Client: The target is tRNA(adenine(34)) deaminase from Haloarcula vallismortis: MPMLDFDEFDHEAHMRRAFELAETAVDRGDRPFGSVLVRDDEVVMEASNRVLTESDVRRHPELHLAYRAKREFEPDERAEVAMYTSTEPCPMCAGGLRYAGLGRVVYSVSNDEVSDFSGHEEPVRSGDILDGITEVVGPICQEEGLAIHADFDW

The starting binder is a nanobody: QVQLVESGGGLVQAGGSLRLSCTASGYPIEDLIMAWYRQAPGKERELVAAIFRSGLEVYADSVKGRFTISRDNTKNTVSLQMDSLKPEDTAVYYCNARISRRRRRTVERFWGQGTQVTVSS

Co-folded model of the target and the binder:
């Protein structure tokens, strides 16, 4: 039976789950970042940011899920997976995602927009790193995503 | 370096309107993220609305459809039009500005002194 095309997924529902995970990270003492992996319109993996509370730069949710996906899914399966992430993957995470070979990454808040809160500039866009491998789509739910950062005590 | 001065607060009946104004000095507001926060007695300070450098506006759910943020770059002023006011909108309202110093890799935040808004039933 054919799987749903990525464009048929409930993008807003999945992004809102990523926002919930970002808020969970804040409640724990981490920065507001969350991500989900979706296959055939069903969430198959989730992560929230744990960088500060675990003292581990690798615990960006995007990179964490990229490693988990590579361990748990075959390449053909990963190509059918879309990531929904509250913030555009940074260069580190995009590099990890390039080796995971997901079909799509959908973001709410761009790295340029986050830099207005963090003061950290990300001159390399995720789409440049992932070109030819993973389609990068965004922004979606941008107002909701930005509200999280505006409300967070950066 | 950036100084923010709020005005326009006061006492108003429920269902009424107020317009808050915040004038910035020391920096062009079009290069800032400008926001309004409020703090009711015994509660944490909360975001009300923000306007980003792009002009994109963000609102707290509790004020959507009732409040409108805007800026006037020629007067270096950000405003909050508050319509259909409710007693729960009673708070001290603070103007806030953020500037990202990307070359220095820092973010500076500036606060006004606050203006009281009281909504009577």
């Amino acid at each position: 039976m054919p799987m749903l095309d990525f464009d048929e997924f409930d993008h807003e529902a999945h992004m809102r789950r990523a926002f919930e995970l970002a808020e969970t990270a804040v409640d724990r003492g981490d920065r507001p970042f969350g991500s989900v992996l979706v296959r055939d319109d069903e969430v198959v993996m989730e992560a929230s940011n744990r960088v500060l509370t675990e003292s581990d730069v690798r615990r960006h949710p995007e990179l964490h899920l990229a490693y988990r996906a590579k361990r748990e899914f075959e390449p053909d399966e990963r190509a059918e997976v879309a990531m929904y992430t509250s913030t555009e993957p940074c260069p580190m995470c995009a590099g990890g995602l390039r080796y995971a070979g997901l079909g799509r990454v959908v973001y709410s808040v761009s790295n340029d927009e986050v830099s207005d809160f963090s003061g950290h500039e990300e001159p390399v866009r995720s789409g440049d790193i992932l070109d030819g491998i993973t389609e990068v789509v965004g922004p979606i739910c941008q107002e909701e995503g930005l509200a999280i950062h505006a409300d967070f005590d950066w | 370096q950036v100084q923010l001065v709020e005005s326009g607060g006061g006492l108003v009946q429920a269902g009424g309107s107020l317009r808050l104004s915040c004038t910035a000095s020391g920096y062009p507001i079009e290069d800032l993220i400008m926001a309004w926060y409020r703090q009711a007695p015994g509660k944490e300070r909360e975001l009300v609305a923000a306007i980003f450098r792009s002009g994109l506006e963000v609102y707290a759910d509790s004020v959507k459809g009732r409040f409108t943020i805007s800026r006037d770059n020629t007067k270096n002023t950000v405003s909050l039009q508050m319509d259909s006011l409710k007693p729960e909108d009673t708070a001290v309202y603070y103007c806030n500005a953020r500037i990202s110093r990307r070359r220095r890799r820092t973010v500076e935040r500036f606060w006004g002194q606050g203006t009281q808004v009281t909504v009577s039933s």

What is the site like?

Consultant: It spans helical stretches around target residues D112 to S118 and Q142 to D151, plus adjoining loops, and mixes acidic and hydrophobic side chains. All structures and outcomes here are computed, not measured. Numbering runs sequentially along each chain, without an antibody scheme.

Client: The starting design, our first reference, has no reliable pose, so its contacts are unknown. What is the predicted effect of L56I in CDR2?

Consultant: Favourable: modelled binding improves, and this design becomes the reference. I56 rests against target Q142 and L146. Isoleucine branches closer to the backbone than leucine, which may fit this helix surface better.

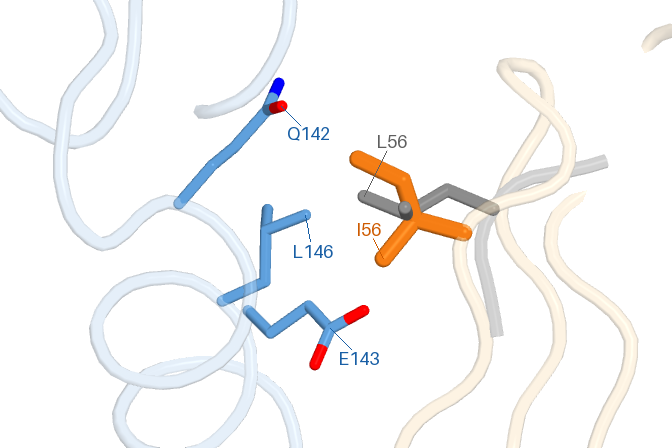
L56I beside target Q142, E143 and L146, with the old side chain gray, the new one orange and target residues blue. Dashes in these pictures mark polar contacts in a single prediction; the description keeps to bonds found in a majority of the models.

Client: In CDR3, R102 lies against target E121 and forms a salt bridge with it. Is R102S a downgrade?

Consultant: Yes, a predicted downgrade, so R102 stays. The model no longer places the binder reliably. A short, neutral serine probably cannot replace arginine's reach and charge.

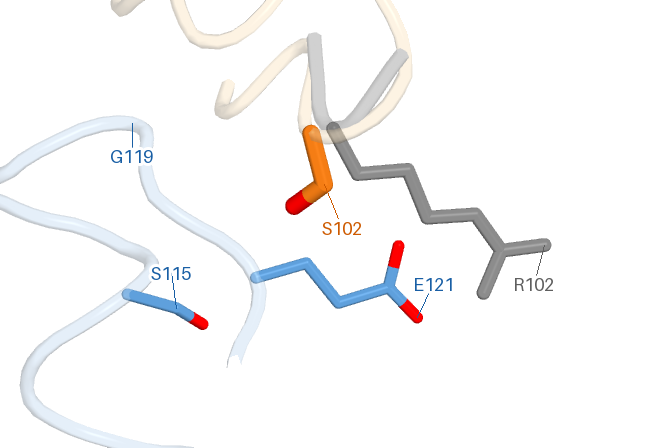
R102S with target S115, G119 and E121.

Client: R53 in CDR2 forms salt bridges with target D112 and D116, and leans on the latter. Does R53E strengthen predicted binding?

Consultant: No, it is predicted to get far weaker, and R53 is kept. No dependable pose emerges, plausibly because glutamate brings a negative charge up to two aspartates.

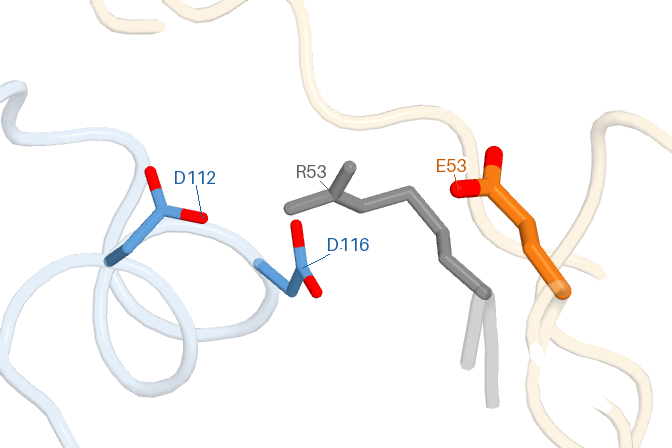
R53E with target D112 and D116.

Client: F52 in CDR2 sits against target F117 and L146. Does F52M enhance modelled binding?

Consultant: Yes, the predicted gain is large, making this the reference. M52 touches the same two residues, so the contacts alone don't explain it. Flexible methionine may settle into this hydrophobic patch better than a rigid ring.

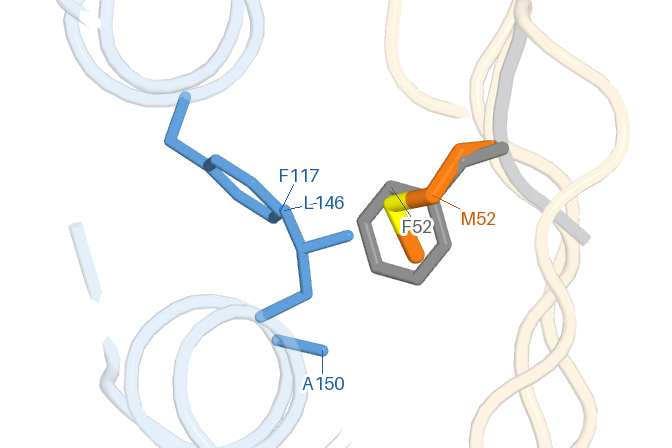
F52M with target F117, L146 and A150.

Client: I33 in CDR1 contacts target D116 and F117. Which way does computed binding move with I33L?

Consultant: Downward, so I33 remains. L33 keeps F117 but loses D116, while binder R102 gains a hydrogen bond to target S115. That bond apparently fails to offset a poorer fit at position 33.

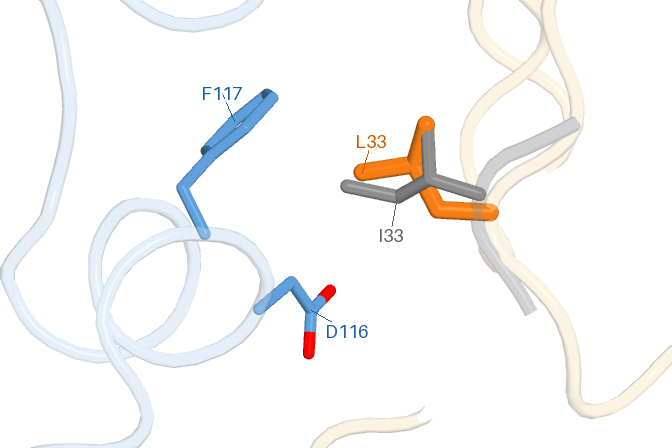
I33L with target D116 and F117.

Client: E57 in CDR2 grazes target E143, and R105 in CDR3 rests on target H120. How do E57A and R105G together change affinity?

Consultant: They are predicted to raise it, and both join the reference. A57 still grazes E143, while G105 only brushes target S118 and G119. Removing a negative charge near E143 could help, as could a more flexible CDR3, but neither mutation can be credited separately.

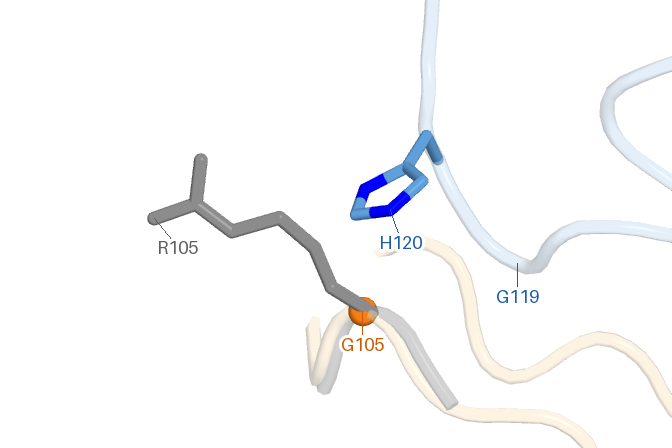
R105G with target G119 and H120.

Client: In CDR3, R98 presses on target F117, and G105 skims S118 and G119. What is the effect of R98I with G105K?

Consultant: Very unfavourable: predicted binding suffers greatly, and neither is kept. I98 makes only glancing contact with target D116 and F117, as does K105 with G119. Looser packing on F117 or the loss of glycine's flexibility could be responsible.

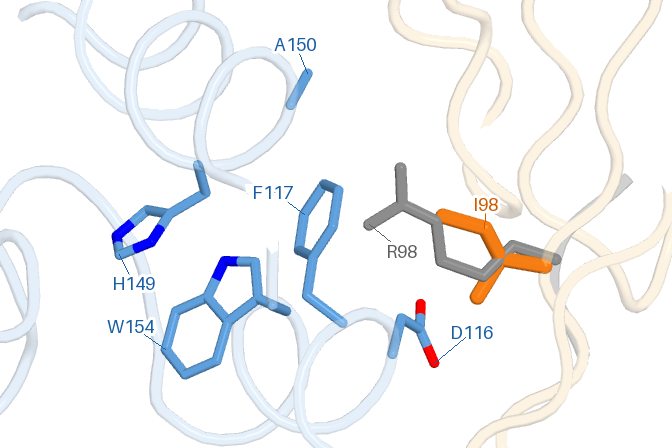
R98I with target D116, F117, H149, A150 and W154.

Client: Binder A50 in CDR2 just reaches target A150. R102 now forms salt bridges with target D112 and D116, hydrogen bonds to the D112 backbone, and contacts S115 and E121. Is A50G with R102K a step down?

Consultant: Yes, a step down in the predictions, so the reference stands. G50 has no stable target contact. K102 keeps both salt bridges, hydrogen bonds to S115 and lies against S115, D116 and E121, but lacks the backbone bond. Charge alone may not replace arginine's forked tip, though A50G could also account for the loss.

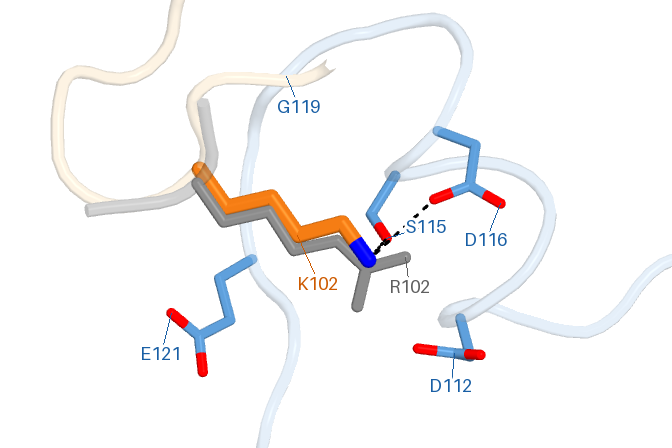
R102K with target D112, S115, D116, G119 and E121.

Client: Binder I33 touches target D116 and F117, and R102 has that same polar network. Does I33F with R102Y strengthen modelled binding?

Consultant: No, modelled binding gets much weaker, and both are dropped. F33 meets target F117 and A150. Y102 touches S115 and E121 and hydrogen bonds to D116, but forms no salt bridges. Elsewhere, binder S100 gains a hydrogen bond to the D116 backbone, while R53 loses its bridge to D112, V58 its contact with E143, and R98 its contact with F117. The two rings together may shift the whole interface.

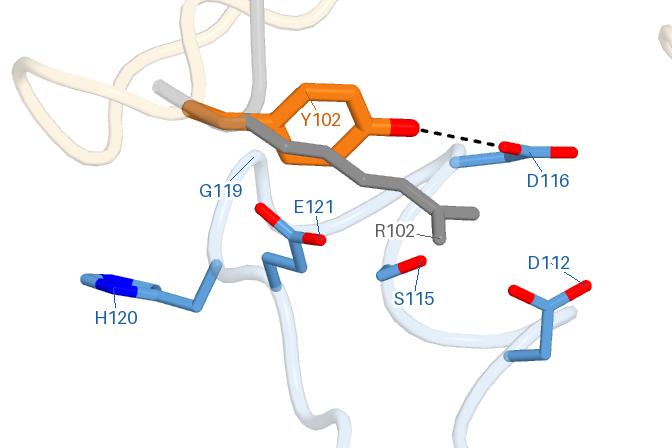
R102Y with target D112, S115, D116, G119, H120 and E121.

Client: Binder R53 bridges target D112 and D116 in the reference. Does R53H enhance predicted binding?

Consultant: No, it reduces predicted binding, so arginine stays. H53 offers a hydrogen bond to D116 in place of the salt bridges. Shorter and mostly uncharged, histidine seems a poorer partner for the acidic pair.

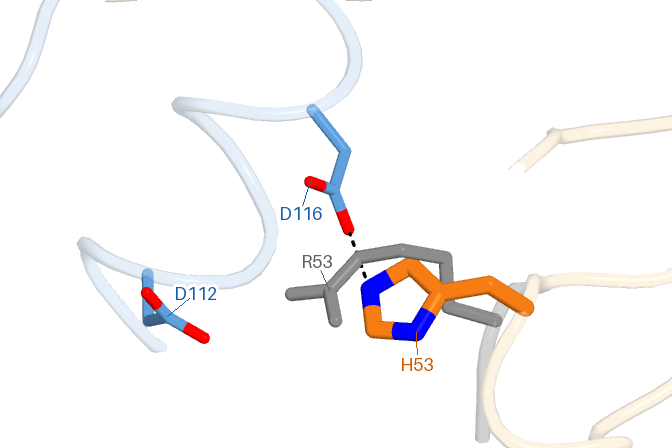
R53H with target D112 and D116.

Client: R53F replaces that same bridging arginine, and G105A replaces the glycine skimming target S118 and G119. How does the pair change affinity?

Consultant: It is expected to lower it sharply, and the reference is unchanged. F53 rests on D116 without salt bridges, and A105 contacts target H120. Lost charge pairing would fit the other results at position 53, although G105A may contribute.

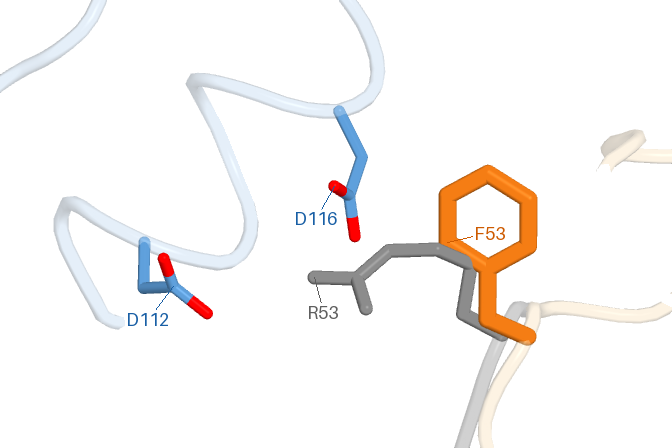
R53F with target D112 and D116.

Client: Binder I33 sits on target D116 and F117, while T106 in CDR3 lightly touches G119. How would you characterise I33P with T106L?

Consultant: Strongly unfavourable for computed binding, so neither carries forward. P33 retains only D116, and L106 makes no lasting contact. Binder S100 loses its packing against D116, and R102 loses its S115 contact and its bond to the D112 backbone. Proline may distort the binder's backbone and unsettle CDR3, but this design doesn't isolate it.

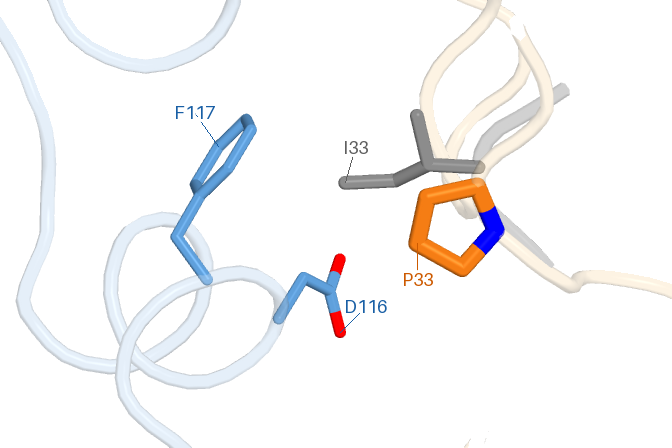
I33P with target D116 and F117.

Client: R104 in CDR3 has no consistent contact with the target. Should R104E count as a downgrade?

Consultant: No, the prediction is essentially a lateral move, and the reference keeps R104. E104 doesn't engage the target either, which probably explains why a charge reversal is tolerated here.

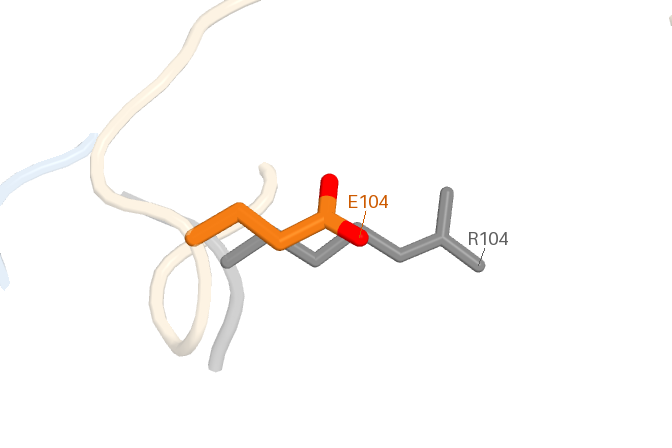
R104E, with no target residue close enough to be drawn.

Client: Binder T106 only brushes target G119. Does T106Y strengthen computed binding?

Consultant: No, computed binding stays about the same, and T106 remains. Y106 also just brushes G119, so the larger ring seems to find nothing more to hold.

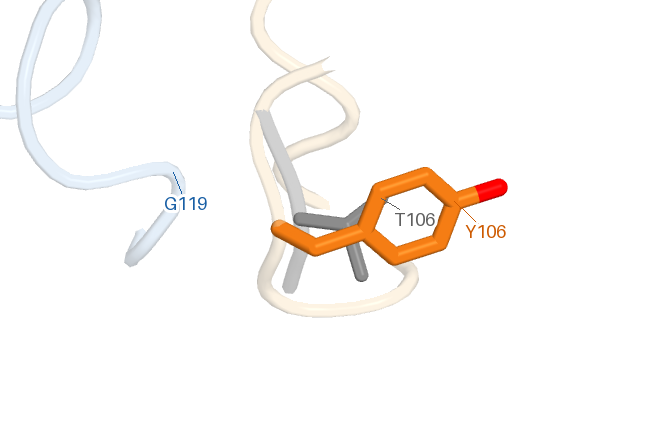
T106Y with target G119.

Client: Binder R98 lies against target F117. Which direction does predicted binding take with R98Y?

Consultant: Downward, so R98 is retained. Y98 still contacts F117, and binder V107 now does too, so the contacts don't explain the drop. Arginine's charge may suit the acidic surroundings even without a salt bridge.

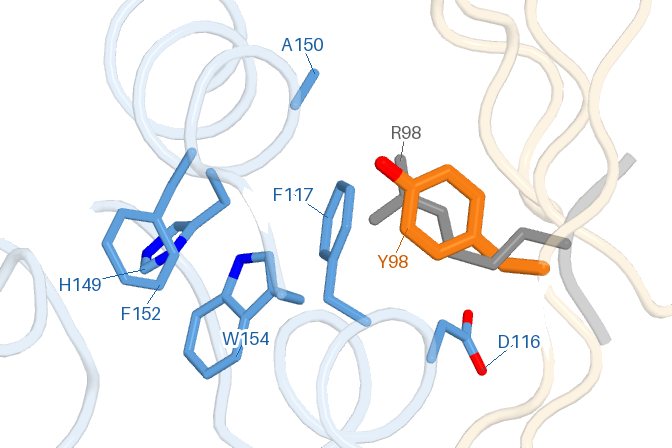
R98Y with target D116, F117, H149, A150, F152 and W154.

Client: Which design comes out best overall?

Consultant: The one carrying F52M, L56I, E57A and R105G: QVQLVESGGGLVQAGGSLRLSCTASGYPIEDLIMAWYRQAPGKERELVAAIMRSGIAVYADSVKGRFTISRDNTKNTVSLQMDSLKPEDTAVYYCNARISRRRRGTVERFWGQGTQVTVSS

It is predicted to bind far better than the start, and its interface is modelled with confidence.

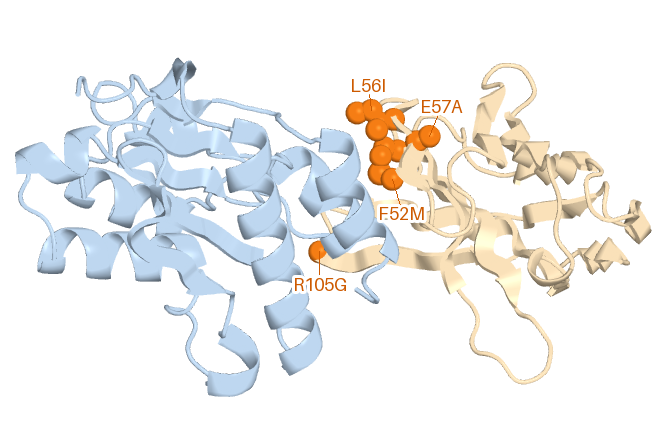
The whole final complex, with the target pale blue, the binder pale orange and side chains that differ from the start as orange spheres.

Client: What does this target want from a binder?

Consultant: The predictions favour positive charge against its acidic residues and well-fitted hydrophobic side chains alongside. Binder positions 53 and 102 do best as arginines, both pairing with target D112 and D116. Around target F117 and L146, the preferred binder residues are flexible methionine at 52, isoleucine at 33 and 56, and a long arginine at 98.

Other modelled contacts support these, though no mutation tests them. Binder framework residue L47 meets target A150 and D151, V58 lies along E143, L146 and A147, and V107 touches S118. Binder S100 hydrogen bonds to the S115 backbone, while R109 pairs with D153 and bonds to the W154 backbone.

Alanine at 57 and glycine at 105 are favoured as a pair, while the single changes at peripheral positions 104 and 106 make little difference. The predictions argue against acidic or neutral replacements at 53 and 102, against trading isoleucine for leucine at 33 or 56, and against aromatic rings in place of M52 or R98.